# Nanobody design against beta-microseminoprotein

Target, beta-microseminoprotein: MKFLLGTLVVLATFVTLCNSQCYFIPNQSLKPNECQDLKGVSHPLNSVWKTKDCEECTCGQNAISCCNTAAIPTGYDTNKCQKILNKKTCTYTVVEKKDPGKTCDVTGWVL

Starting nanobody, numbered sequentially along the chain: EVQLQASGGGFVQPGGSLRLSCAASGYTDSFFAMGWFRQAPGKEREFVSAISWNSGGTTYYADSVKGRFTISRDNSKNTVYLQMNSLRAEDTATYYCAPGFIIRGGRLVFSSDYWGQGTQVTVSS

Co-folded model of the target and the binder:
Amino acid sequence: MKFLLGTLVVLATFVTLCNSQCYFIPNQSLKPNECQDLKGVSHPLNSVWKTKDCEECTCGQNAISCCNTAAIPTGYDTNKCQKILNKKTCTYTVVEKKDPGKTCDVTGWVL
Amino acid sequence: EVQLQASGGGFVQPGGSLRLSCAASGYTDSFFAMGWFRQAPGKEREFVSAISWNSGGTTYYADSVKGRFTISRDNSKNTVYLQMNSLRAEDTATYYCAPGFIIRGGRLVFSSDYWGQGTQVTVSS
Repeated sequence: MKFLLGTLVVLATFVTLCNSQCYFIPNQSLKPNECQDLKGVSHPLNSVWKTKDCEECTCGQNAISCCNTAAIPTGYDTNKCQKILNKKTCTYTVVEKKDPGKTCDVTGWVL
Repeated sequence: EVQLQASGGGFVQPGGSLRLSCAASGYTDSFFAMGWFRQAPGKEREFVSAISWNSGGTTYYADSVKGRFTISRDNSKNTVYLQMNSLRAEDTATYYCAPGFIIRGGRLVFSSDYWGQGTQVTVSS
């Protein structure tokens, strides 16, 4: 428990503000005041929902806007290390390619 | 790597006109549309207009700009223009362009990963 608290503080300290990674789907629905997502599901105007890929989507008047919610690690050795997304927690862990049980140092994070 | 450069912004009085340009450089074979988006201070990014070039091209406009803005494409397929007429104070924003992709089912998707610095449009007396 104590080590988890320290880890969270360090992680938050290195997160930098960047433009969110977003994508937009222009509304082509014939029905007013709703959006149809890429799976054909209808969402009311101004509604907000999360996807299984750690995105937060909003039905706007002219488009659906979906933005990433998982901070993306930067500043690690991409030759020795890889990032892995945990879709249940929407967090990345950076681990050694040869031994995923070992974490790598990460010097920065972007959202 | 694709790079998009929006330009042509400026200061204009209400009722005036501006023409924005979006030029793409780098590898462009993977996208079939370009779109314009805008963001005013303290507001969410919003869709403005788009043009696709598969099957002869289709144009898209947000309701707030229909009849005032016209999107067009250079024959080279590397530059898209947004002609903005009858400008209003609420059109004041930073304007960005983004590449558009057509996915299964013909749906058009735009990613912010590729848009760069925007161009400022200011409409004021």

All structures and binding outcomes here are computed predictions, and none was measured.

## 1. R107E/S112Y/D113T

What does R107E/S112Y/D113T do to the starting nanobody, the first incumbent?

It is predicted to impair binding severely. In the binder's CDR3 loop, R107 hydrogen-bonds to the backbone of target Q36 and D37, S112 to that of target S20 and C22, and D113 grazes target Q21. The candidate cannot be placed reliably, so charge reversal at 107 and bulk at 112 are only suspects.

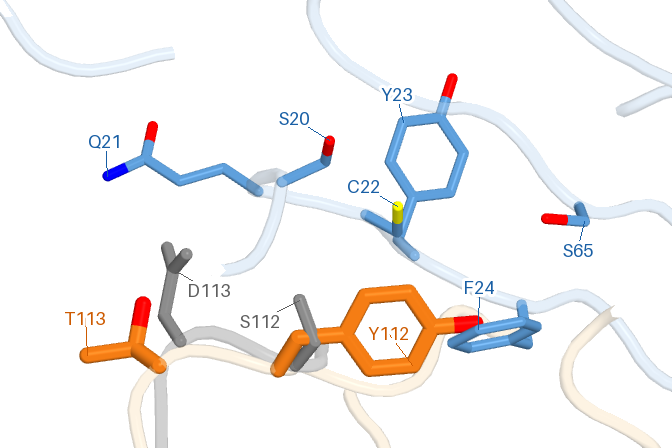
S112Y and D113T overlaid on the earlier pose near target S20–F24, with old side chains gray, new ones orange and target residues blue. In every panel, a dashed line is a polar contact in that particular model; the text goes by what most predictions agree on, which may be fewer bonds.

## 2. V109A/F110G/S112T

How does V109A/F110G/S112T fare?

Predicted affinity is far lower. Binder V109 rests against target Y23, while F110 covers target P26 and pairs backbones with target F24. No dependable pose emerges, but stripping these hydrophobic side chains plausibly costs more than adding a methyl at 112.

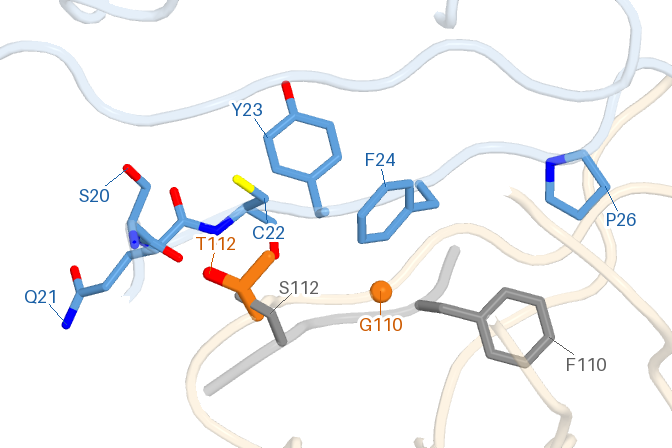
S112T and F110G overlaid on the earlier pose near target C22, F24 and P26.

## 3. I102E/S111R

What follows from I102E/S111R in CDR3?

The pair is predicted to improve binding and becomes the incumbent. Position 102 makes no lasting target contact either way, and R111 only brushes target C22 and Y23, as serine did. The contacts leave the gain unexplained.

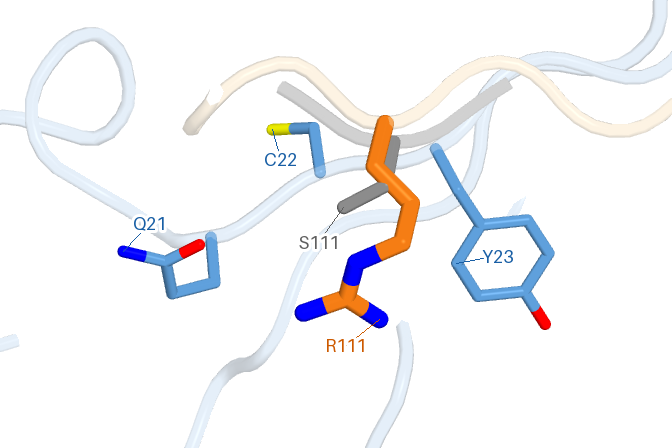
S111R beside target Q21, C22 and Y23.

## 4. R107T/L108W

How does R107T/L108W compare?

Predicted affinity drops sharply. In the incumbent, R107 reaches target Q28, Q36, D37 and L38, while L108 skims target F24–P26. The candidate's pose is uncertain; threonine may be too short, or tryptophan too large.

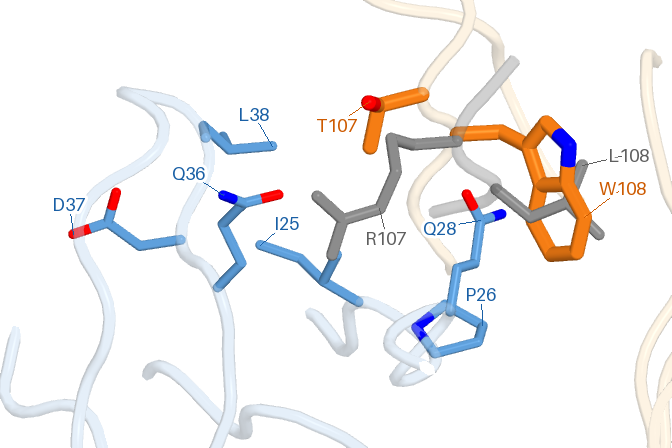
R107T and L108W near target P26, Q28 and L38.

## 5. G100A/R104L/S112T

What happens with the CDR3 swaps G100A/R104L/S112T?

Predicted affinity is higher, and all three are carried forward. Position 100 stays off the target. L104 gains a hydrophobic contact with target L38, which binder I103 gives up. T112 keeps serine's hydrogen bonds to target C22 and also meets target F24, probably through its extra methyl. Binder R111 settles against target Y23, and R107 gains target I25 and P26 while releasing D37. No swap can be credited alone.

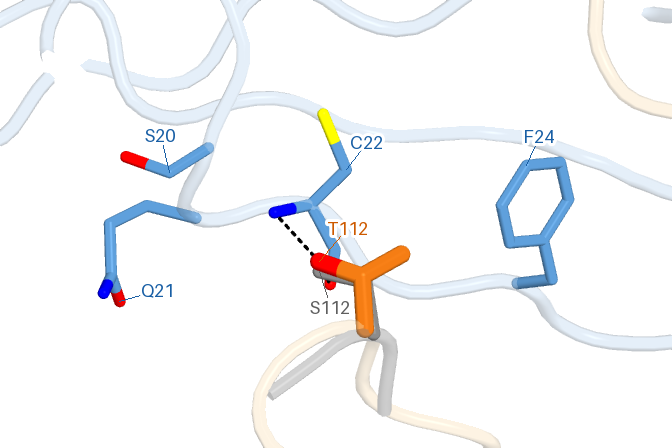
S112T beside target S20, Q21, C22 and F24.

## 6. R107N/V109Q/T112S

Where does R107N/V109Q/T112S stand against the incumbent?

Far below it in predicted affinity. The swaps shorten the arginine spanning target I25, Q28 and L38, put a polar amide where valine meets target Y23, and remove the methyl at 112. Without a trustworthy pose, their effects cannot be separated.

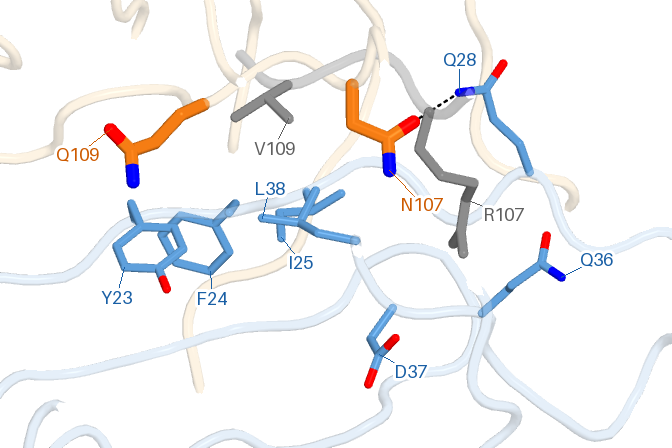
R107N and V109Q near target Y23, I25, Q28 and L38.

## 7. D113Y

What does D113Y do on its own?

It is predicted to improve binding and joins the incumbent. Tyrosine, like aspartate, makes only glancing contact with target Q21, so the contacts offer no explanation. Losing a negative charge or changing the loop's conformation might help.

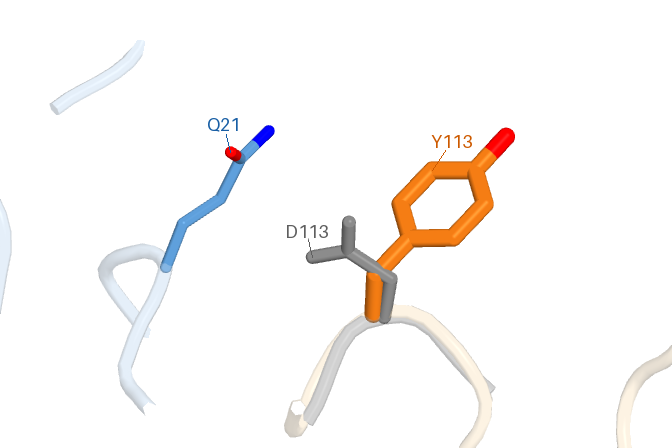
D113Y beside target Q21.

## 8. L108Y/R111V

What is the effect of L108Y/R111V?

The pair is predicted to impair binding greatly. Binder L108 lies at the fringe of target F24–P26, and R111 leans on target Y23. The new pose is unreliable, but tyrosine may crowd the loop, or valine may fall short of the target's ring.

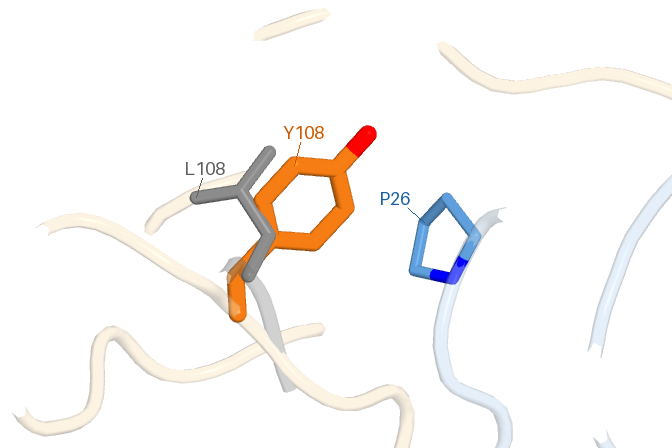
L108Y beside target P26.

## 9. V109T

How does the single swap V109T fare?

Predicted affinity is lower. Threonine keeps the contact with target Y23 and adds I25, and binder R45 meets target F24, but R107 loses target L38. Since threonine is about valine's size, the likely cost is a hydroxyl in a hydrophobic spot.

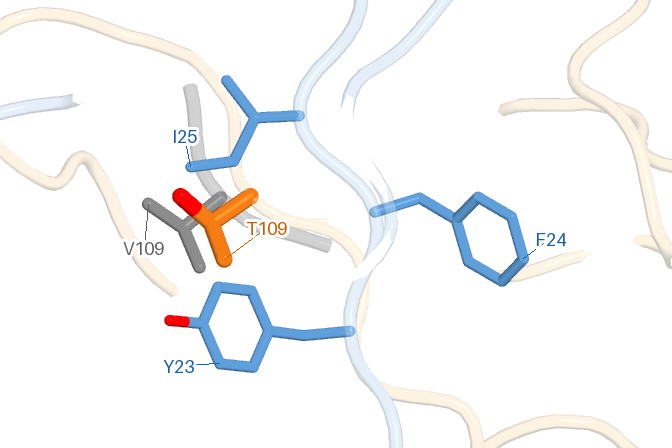
V109T beside target Y23, F24 and I25.

## 10. R111S/T112S

What comes of restoring both serines with R111S/T112S?

Predicted affinity falls steeply. S111 no longer lies firmly against target Y23, and S112 keeps its hydrogen bonds to target C22 but loses F24. Binder R45 gains target F24 and R107 hydrogen-bonds to target Q28, apparently without making up for the smaller side chains.

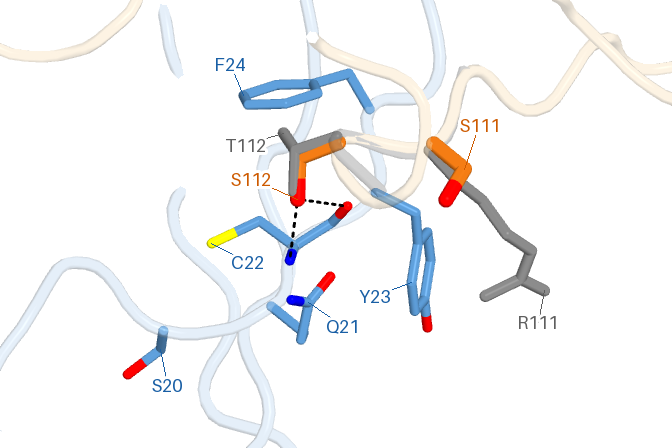
T112S and R111S near target C22, Y23 and F24.

## 11. S30N/R111D/T112S

What about S30N/R111D/T112S?

This candidate is predicted to impair binding heavily. Position 30, in CDR1, stays away from the target, and D111 only grazes target C22 and Y23. Here S112 retains all of threonine's contacts, which casts suspicion on losing R111, whose long, cationic side chain suits an aromatic ring.

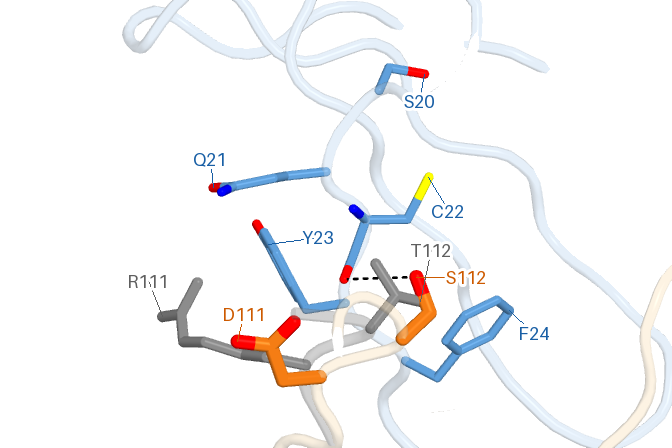
T112S and R111D near target C22, Y23 and F24.

## 12. F110L/T112Y

How does F110L/T112Y change things?

Predicted affinity is much lower. Both positions keep their backbone pairing, but L110 loses target P26, and Y112 lacks threonine's additional hydrogen bond to target C22. In the binder's framework, W115 leaves target F24 as F47 moves onto it, suggesting a shifted fit.

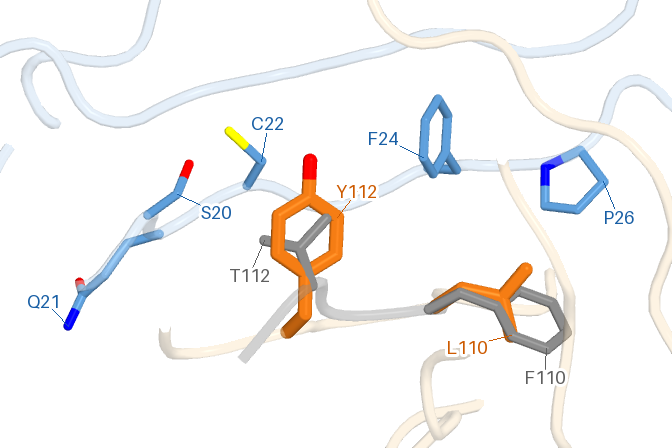
T112Y and F110L near target C22, F24 and P26.

## 13. L104F/F110L

What results from L104F/F110L?

Binding is predicted to be greatly impaired. F104 loses leucine's contact with target L38, and L110 trades target P26 for F24. Binder W115 again leaves target F24, and T112 sits less closely against target C22. Both F110L candidates lose the proline contact, suggesting that it needs a flat aromatic ring.

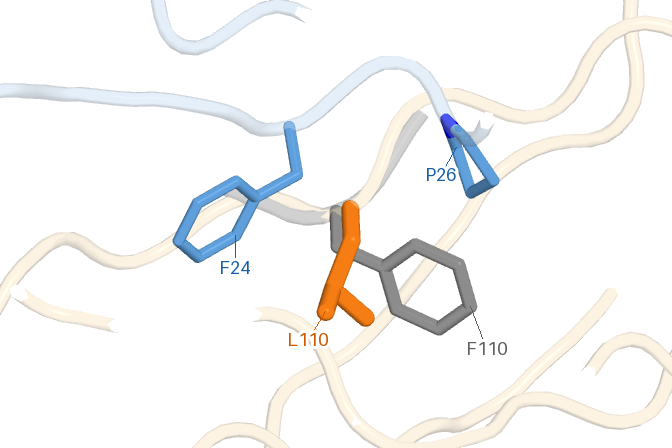
F110L beside target F24 and P26.

## 14. L108F/V109A/Y113P

How does L108F/V109A/Y113P perform?

Predicted affinity is far lower. F108 gains target P26 and P113 gains target Q21, but A109 hardly reaches target Y23. Binder L104 and R107 both leave target L38, and R107 also leaves I25, with binder I103 filling in. The new contacts seem a poor exchange for the old.

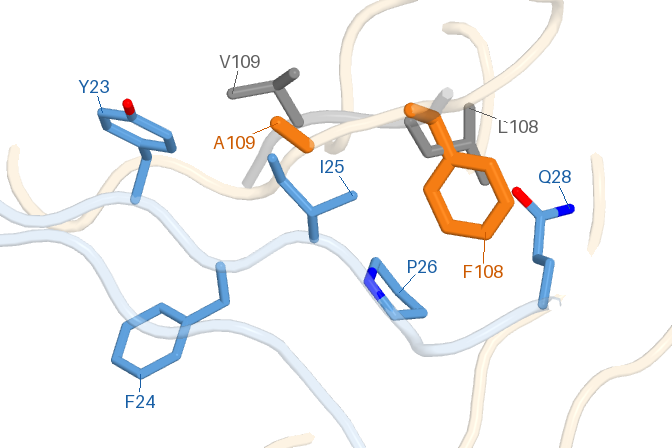
L108F and V109A near target Y23–P26 and Q28.

## 15. R107I/F110N

What does R107I/F110N do?

It is predicted to impair binding drastically, and no credible pose is found. Isoleucine cannot supply arginine's side-chain hydrogen bond to the backbone of target Q36, and asparagine offers no ring for target P26. Either loss could matter.

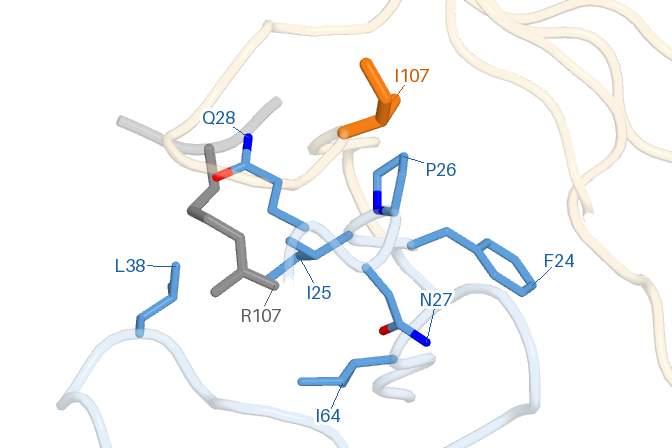
R107I overlaid on the earlier pose near target I25, Q28 and L38.

## 16. R107A

What happens with R107A alone?

Predicted affinity is lower. Alanine only skims target I25, Q28 and L38, the hydrogen bond to target Q36 disappears, and binder F47 loses target N62. Arginine appears to contribute through both its long stem and its polar tip. This loss is milder than those of the combined swaps at 107, so their other changes probably matter too.

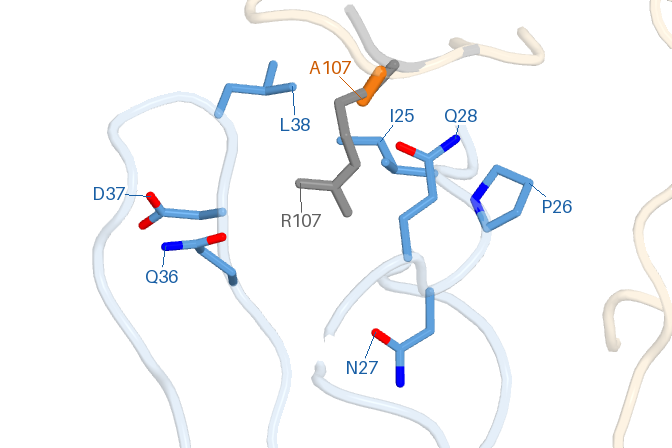
R107A near target I25, Q28, Q36 and L38.

## 17. V109I/Y113R

How does V109I/Y113R compare?

Predicted affinity is essentially unchanged, and the incumbent stays. I109 extends from target Y23 to I25 and L38, binder G106 gains a backbone hydrogen bond to target Q28, and R113 remains marginal at target Q21. Both swaps may be tolerated, or their effects may cancel.

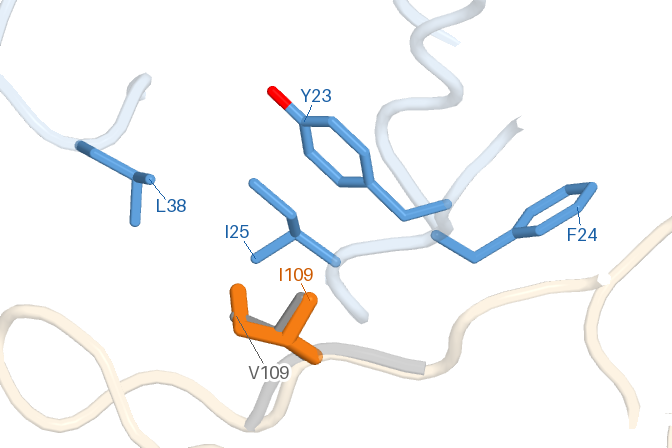
V109I beside target Y23, F24, I25 and L38.

## 18. L104P/R107H/T112V

What follows from L104P/R107H/T112V?

A large drop in predicted affinity. P104 still touches target L38. H107 keeps that contact too and hydrogen-bonds to target Q28, but loses I25 and Q36. V112 has threonine's shape without its hydroxyl, and its hydrogen bonds to target C22 vanish, backbone pairing included. The lost polar anchors plausibly contribute.

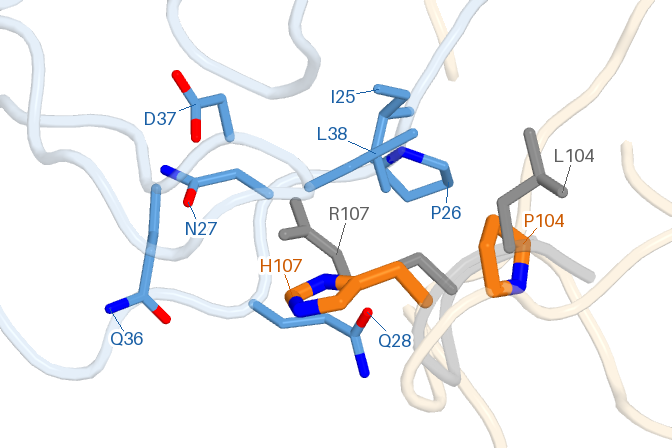
R107H and L104P near target I25, Q28, Q36 and L38.

## 19. R107N/F110Q/Y113V

How does R107N/F110Q/Y113V fare?

It is predicted to impair binding severely. Amides replace the arginine reaching target Q36 and the ring covering target P26, while valine takes the peripheral spot by target Q21. The pose is too uncertain to assign blame.

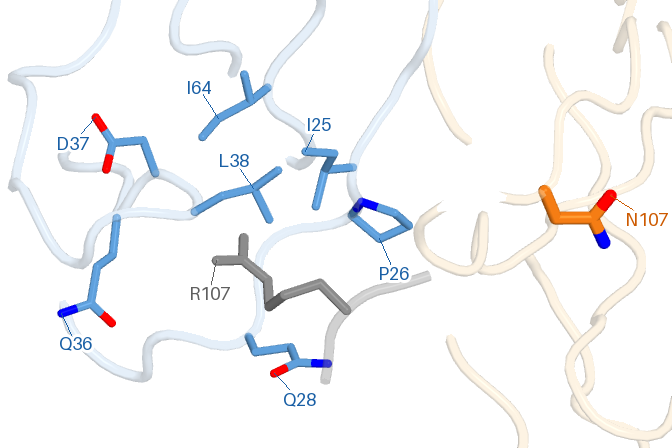
R107N overlaid on the earlier pose near target I25, Q28, Q36 and L38.

## What this target wants

The best design is candidate 7, carrying G100A/I102E/R104L/S111R/S112T/D113Y. Its predicted affinity is far higher than the starting nanobody's, and its interface is modelled with moderate confidence.

Its sequence: EVQLQASGGGFVQPGGSLRLSCAASGYTDSFFAMGWFRQAPGKEREFVSAISWNSGGTTYYADSVKGRFTISRDNSKNTVYLQMNSLRAEDTATYYCAPAFEILGGRLVFRTYYWGQGTQVTVSS

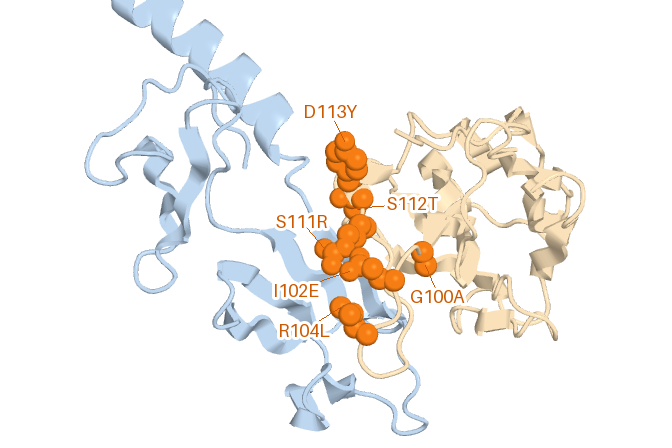
The final complex, with the target pale blue, the binder pale orange and side chains that differ from the start as orange spheres.

The predictions favor a CDR3 that pairs backbones with the target's C22–P26 strand through binder positions 110 and 112. The framework, unaltered here, supports it: binder F37 and W115 meet target F24, F47 meets target P26 and N62, and A62 and D63 also contact target N62.

The clearest preferences, from single swaps, are arginine over alanine at 107, spanning target I25, Q28, Q36 and L38; hydrophobic valine over threonine at 109, against target Y23; and tyrosine over aspartate at 113. Combined swaps suggest phenylalanine at 110 for target P26, arginine at 111 for target Y23, a small hydroxyl-bearing residue at 112 for target C22, preferably threonine, and leucine at 104 for target L38.

The predictions disfavor shortening 107 or 111, making 109 polar or tiny, and removing the ring at 110. Aromatics at 108 or 112 appear only in candidates with much lower predicted affinity, though always alongside other swaps. Extra contacts alone do not ensure better predicted binding.